User: The target is the alpha subunit of protocatechuate 3,4-dioxygenase from Lentzea: MTEATPGQTVGPFFHHALAYPGDSELVPFGAAGSVVLHGHVYDGAGDPVPDAMIEIRQADASGVVPAVGGSLRRRGSAFTGWGRCCTDAAGHYWFSTVEPGLPFFAVTVFARGLLDRLFTRIYLPDATDAVDGLVATRETDGRLRFDIHLQGPSETVFFTFPRT

The starting nanobody is: QVQLQESGGGLVQAGGSLRLSCAASGSKFKVIVWGWYRQAPGKEREFVATINEGGGIRYADSVKGRFTISRDNAKNTVYLQMNSLKPEDTAVYYCAVLVYDYGTPPSLRMYWGQGTQVTVSS

Predicted starting complex, target first:
Amino acid sequence: MTEATPGQTVGPFFHHALAYPGDSELVPFGAAGSVVLHGHVYDGAGDPVPDAMIEIRQADASGVVPAVGGSLRRRGSAFTGWGRCCTDAAGHYWFSTVEPGLPFFAVTVFARGLLDRLFTRIYLPDATDAVDGLVATRETDGRLRFDIHLQGPSETVFFTFPRT
Amino acid sequence: QVQLQESGGGLVQAGGSLRLSCAASGSKFKVIVWGWYRQAPGKEREFVATINEGGGIRYADSVKGRFTISRDNAKNTVYLQMNSLKPEDTAVYYCAVLVYDYGTPPSLRMYWGQGTQVTVSS
Repeated sequence: MTEATPGQTVGPFFHHALAYPGDSELVPFGAAGSVVLHGHVYDGAGDPVPDAMIEIRQADASGVVPAVGGSLRRRGSAFTGWGRCCTDAAGHYWFSTVEPGLPFFAVTVFARGLLDRLFTRIYLPDATDAVDGLVATRETDGRLRFDIHLQGPSETVFFTFPRT
Repeated sequence: QVQLQESGGGLVQAGGSLRLSCAASGSKFKVIVWGWYRQAPGKEREFVATINEGGGIRYADSVKGRFTISRDNAKNTVYLQMNSLKPEDTAVYYCAVLVYDYGTPPSLRMYWGQGTQVTVSS
């Protein structure tokens, strides 16, 4: 009964992108070497955006990008490097993962009111070539925080691709 | 603040069963993920099982098929049913929880229980 209502997302991509249980745990939380990445999604008025969907892709701690396909996480204990999380009513997202050895998370954002998905990166605080404005904050208990601003004066830097 | 209370540990013969419980109490929080972890003497703490708010479950390979995690959201309680216990399951078992704390500012917090001893004799 419960999961039918997340269909509040717009467009066909959101139907296929509905979060499955466990999609935001790339590794079990609390596992040795794990880190939590979390934050909020805000619109141009500074209001939280519920029902946004955040995808991440990353290398493992050694810097190796897994060869496993990105759109389906099925069987297996292997680290896929891929996760999804829909924001909650407060616009909050989270992932349990490992710090990538290529020191960033590749991020795709889907949200109500976007014509297409947005791409960015979230860099670890110690990344040497991080894009300004895309660096996560390390919190006192080791969690990584990054807030995503879809528009407005604090808008997150999003990448554009040459063909559209 | 969230407090965790574990119970159900003890001594059991190999092949036996135990059921662990962990109850969370406190004000103004929402549980995002429950977890069970264990630490044997001289070893690092290891993951055993997690269950998230949406019902997604993970098990360590060493316990899959023998242990079952479940929860009762009305009681803010997680359980670990441990069957077919082996001497290598001997450890202190810890409950952990990832919660969304509705304080100011709201944030994610992780809390750990004090642990409960499980001893499996040959």

Where does it sit?

Expert: The site spans target strands carrying V36, H38, H40, H92, W94 and R143, and loops that include E25, P28, F29 and D88. Numbering is sequential along each chain, with no antibody scheme. All structures and outcomes here are computed, and none is measured. Each mutant carries one nanobody substitution and is compared with the incumbent, the best design so far.

User: In CDR1, I32 rests against target W94. What does I32G do?

Expert: It comes out far behind in the prediction, with no reliable placement on the target. Glycine removes the side chain covering the indole and loosens the backbone, and either could be costly.

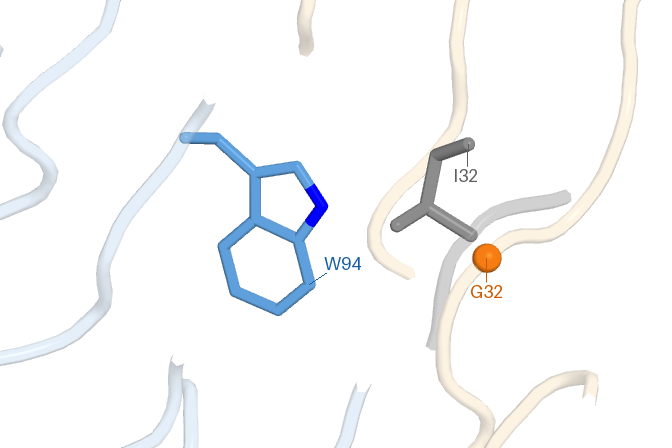
I32G near W94, with the old side chain gray, the new residue orange and target residues blue. These views use one predicted model apiece and draw its polar contacts as dashes; the description keeps to bonds found in a majority of the models.

User: R58 in CDR2 touches target E25 and P28 and hydrogen-bonds to the E25 backbone. What about R58S?

Expert: Predicted affinity is much lower, and the binding mode becomes uncertain. Serine is probably too short to lie against P28.

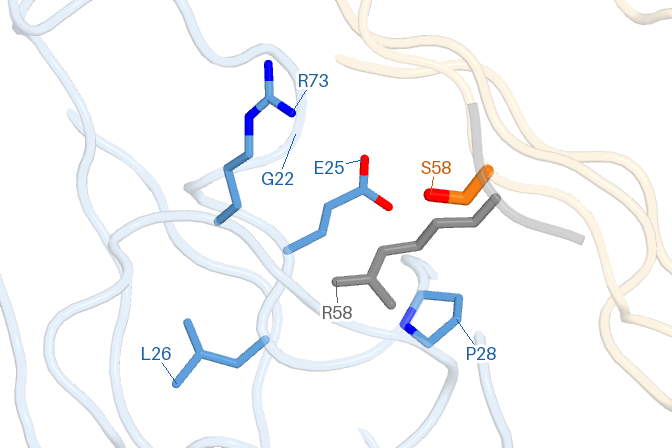
R58S with target E25, L26 and P28.

User: Y100 in CDR3 hydrogen-bonds to target H40 and leans on H92. How does Y100K fare?

Expert: The prediction is about level, so the incumbent stays. Lysine forms a salt bridge with target D88, and nanobody V33 picks up target E25. The new charge pair plausibly offsets the lost histidine contacts.

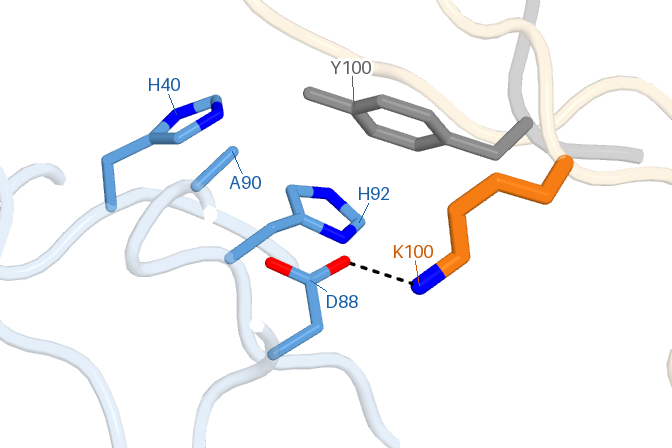
Y100K among target H40, D88 and H92.

User: And Y100L, replacing that same tyrosine beside target H40 and H92?

Expert: This mutant comes out behind, without a dependable modelled pose. Tyrosine and lysine both reach a polar partner, which leucine cannot do, so the position seems to need a polar tip.

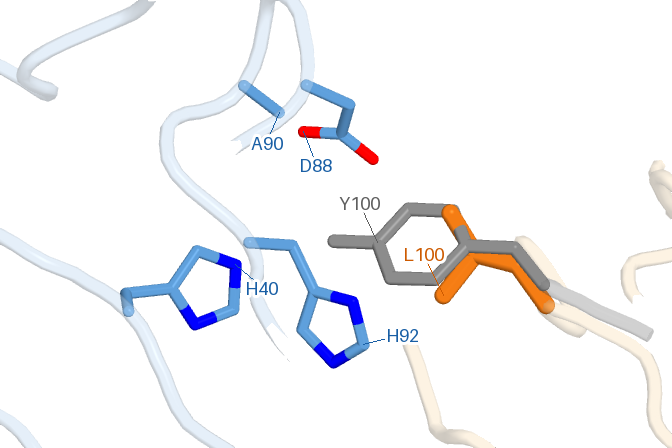
Y100L beside target H40, A90 and H92.

User: L98 in CDR3 contacts target F29 and W94. What happens with L98W?

Expert: The modelled interface deteriorates sharply, and no clear pose emerges. Tryptophan is hydrophobic too, but probably too bulky for the space beside those rings.

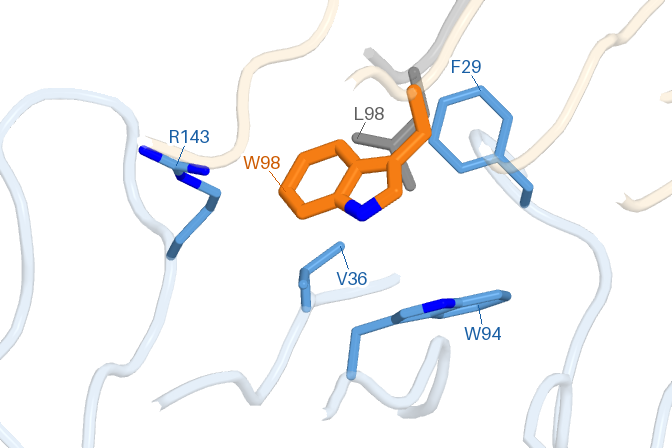
L98W with target F29, V36 and W94.

User: What if that leucine between target F29 and W94 becomes arginine, L98R?

Expert: Predicted affinity is far lower, again with no settled placement. Arginine would bring a long, charged side chain into a greasy patch near target R143. Both substitutions suggest a need for something compact and nonpolar.

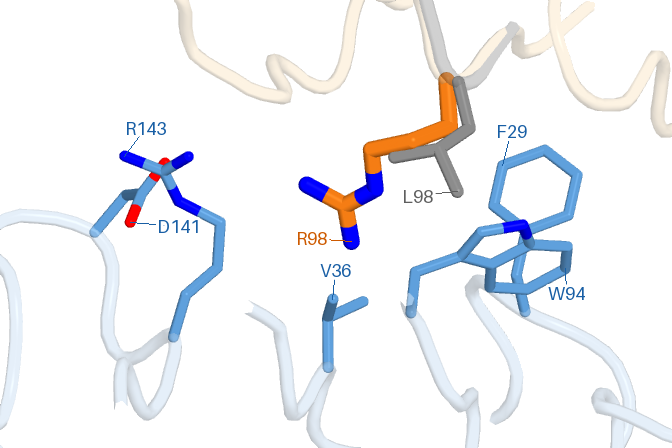
L98R laid onto the earlier design's pose, with target F29, W94 and R143.

User: Back at R58, which touches target E25 and P28, what does R58N give?

Expert: It comes out ahead in the prediction and becomes the incumbent. Asparagine keeps the P28 contact but gives up those with E25, which now hydrogen-bonds to nanobody N52. Nanobody Y37 gains contact with target F29, while A96 loses F29 and M110 loses target G30. Asparagine may be long enough for the proline yet compact enough to let its neighbors resettle.

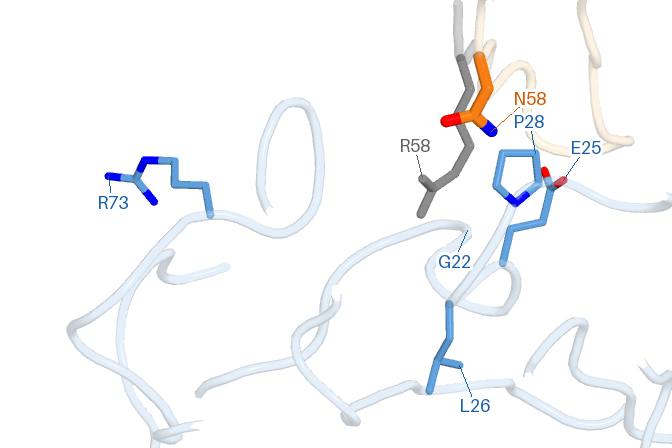
R58N near target E25, P28 and R73.

User: Y102 in CDR3 has no consistent contact with the target. What about Y102R?

Expert: Predicted affinity is lower, so the tyrosine stays. Arginine finds no lasting partner either, and the contacts do not explain the loss.

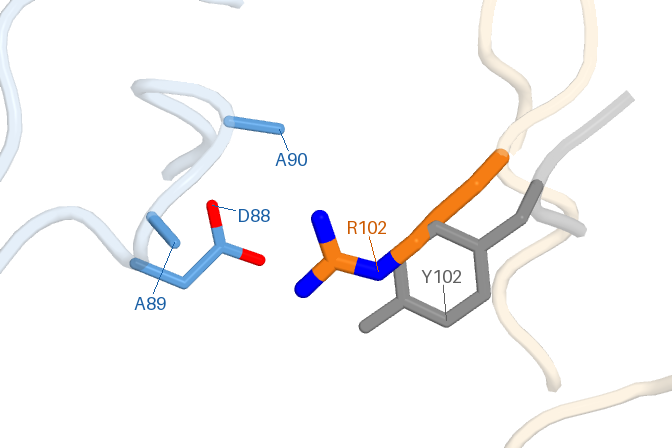
Y102R with target D88, A89 and A90.

User: V33 in CDR1 sits against target F29 and W94. How does V33L do?

Expert: It falls far behind in the prediction, which cannot place it with confidence. Leucine adds just one carbon but branches farther from the backbone, so the fit here is probably tight.

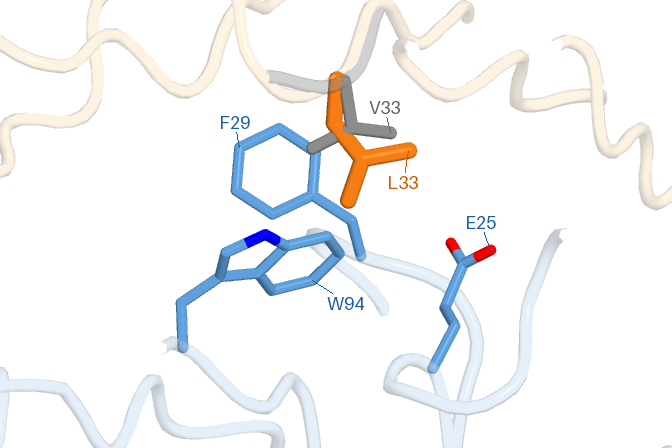
V33L beside target E25, F29 and W94.

User: L108 in CDR3 touches target H38, H92 and R143, and its backbone hydrogen-bonds to R143. What follows from L108Y?

Expert: The modelled interface deteriorates badly, leaving the pose in doubt. A rigid ring may crowd the histidines and pull the backbone away from R143.

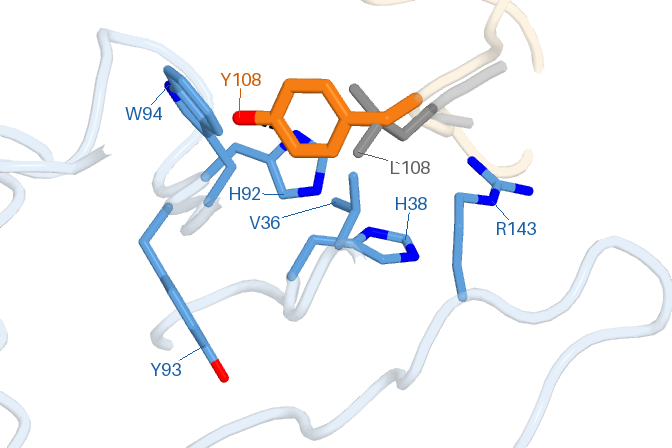
L108Y among target H38, H92 and R143.

User: N52 in CDR2 now hydrogen-bonds to target E25. What does N52T do?

Expert: The modelled interface improves, and this mutant takes over as incumbent, keeping R58N. Threonine trades the hydrogen bond for close contact with both E25 and target W94. Its small, branched shape probably suits the gap, with a methyl group to offer the indole.

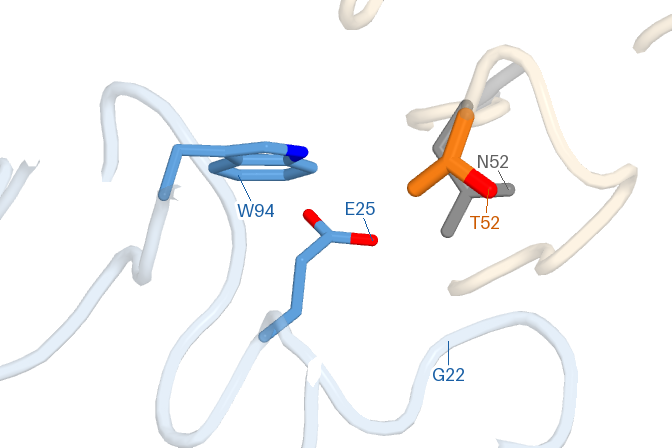
N52T with target G22, E25 and W94.

User: G56 in CDR2 only grazes target P21, G22 and E25. And G56R?

Expert: Predicted affinity is essentially unchanged, and glycine is kept. Arginine reaches target D23 and forms a salt bridge. At the rim of the site, water competition and the cost of ordering a long side chain may cancel the benefit.

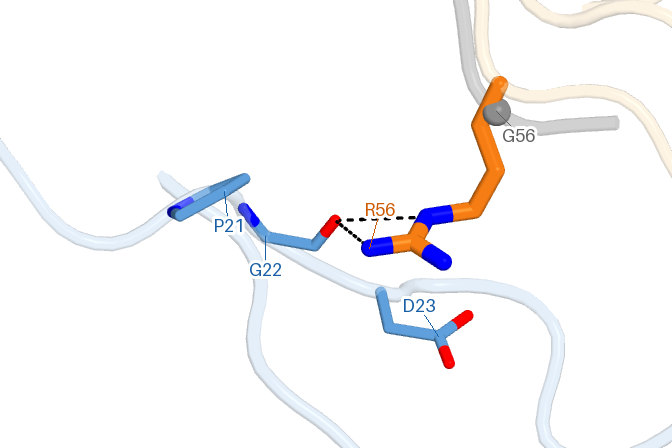
G56R near target P21, G22 and D23.

User: I32 still rests on target W94. How does I32Y compare?

Expert: Predicted affinity is higher, so I32Y joins R58N and N52T in the incumbent. Tyrosine keeps W94, adds contact with target H92, and hydrogen-bonds to H92 and target D88. Nanobody L98 regains contact with W94, while nanobody K30 loses a salt bridge to D88. The ring seems to suit the aromatic surface while carrying a hydroxyl to its polar edge.

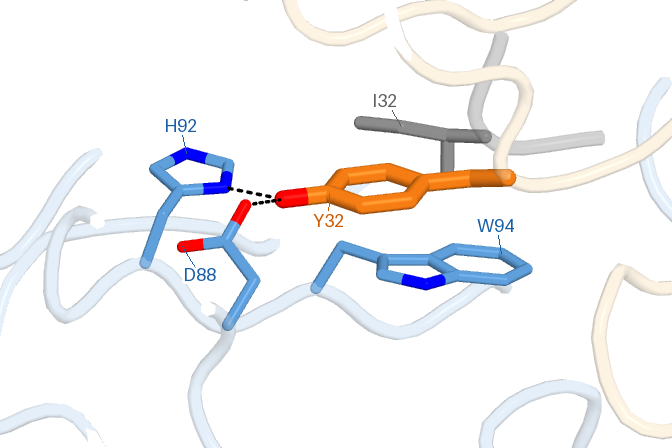
I32Y with target D88, H92 and W94.

User: In this incumbent, N58 touches target P28 and hydrogen-bonds to E25. What about N58G?

Expert: The mutant comes out well behind in the prediction, a large loss. Glycine holds no stable contact with the target. As with serine, the likely problem is too little side chain to reach P28.

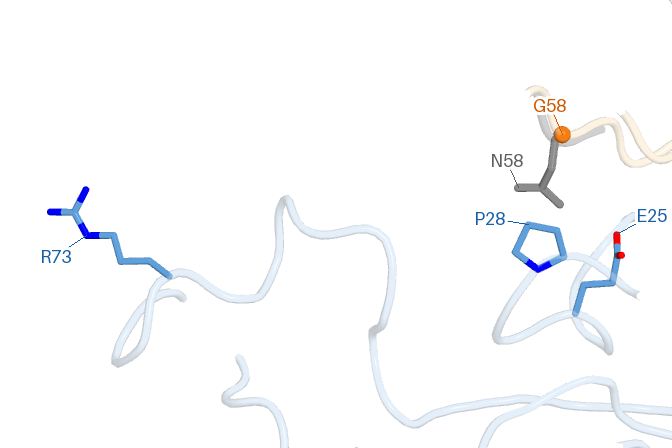
N58G beside target E25, P28 and R73.

User: T52 lies against target E25 and W94. What does T52W give?

Expert: Much lower predicted affinity, and no trustworthy pose. Asparagine and threonine both fit here, so the large indole probably overfills the gap.

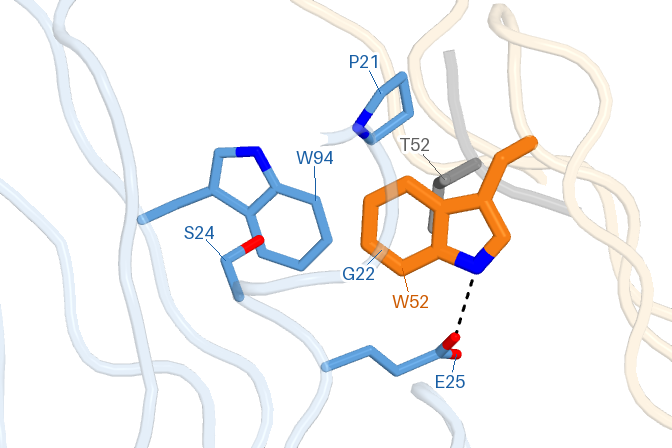
T52W among target G22, E25 and W94.

User: Y32 contacts target H92 and W94 and hydrogen-bonds to D88 and H92. How does Y32L fare?

Expert: The modelled interface deteriorates. Leucine keeps only W94, as isoleucine did. This suggests that covering W94 is the basic job, and that tyrosine's advantage comes from also reaching D88 and H92.

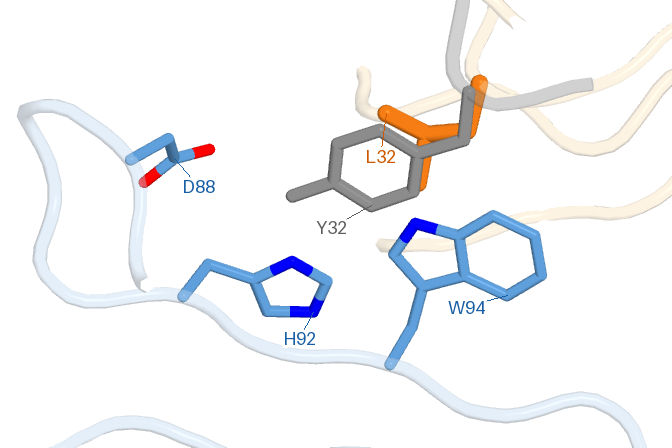
Y32L near target D88, H92 and W94.

User: Which design is best overall?

Expert: The one carrying I32Y, N52T and R58N. It comes out far ahead of the start in the prediction, with a confidently modelled interface. Its sequence is: QVQLQESGGGLVQAGGSLRLSCAASGSKFKVYVWGWYRQAPGKEREFVATITEGGGINYADSVKGRFTISRDNAKNTVYLQMNSLKPEDTAVYYCAVLVYDYGTPPSLRMYWGQGTQVTVSS

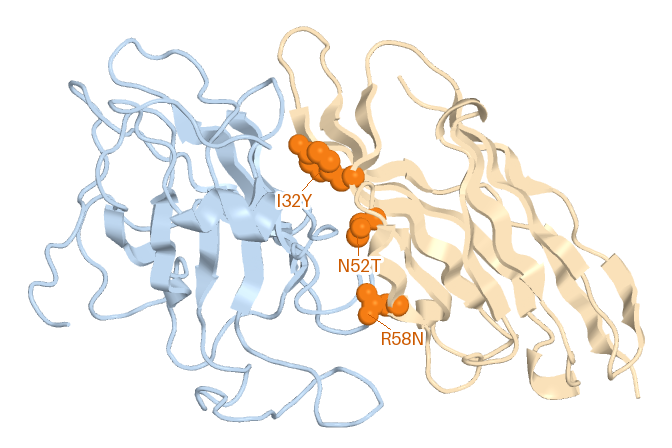
The final complex, with the target pale blue, the nanobody pale orange and side chains that differ from the start as orange spheres.

User: What does this target want from a binder?

Expert: The predictions favor close-fitting nonpolar side chains around target F29 and W94, supplied by nanobody V33 and L98, with a small threonine at 52 alongside. Nanobody Y37, F47, T50 and M110 also touch the target's P28 to A31 loop, though no mutant tests them.

Around the target's histidines, the predictions favor tyrosine at nanobody position 32, bridging W94 to H92 and D88, and leucine at 108, against H38, H92 and R143. Position 100 does best with a long, polar-tipped residue, either tyrosine for target H40 or lysine for D88. Position 58 needs to reach target P28, and asparagine does best of those tried.

The changes to avoid are extra bulk at 33, 52, 98 and 108, arginine at 98 or 102, leucine at 100, glycine at 32, and glycine or serine at 58. A new salt bridge at the rim, as from position 56, brings no predicted gain in affinity.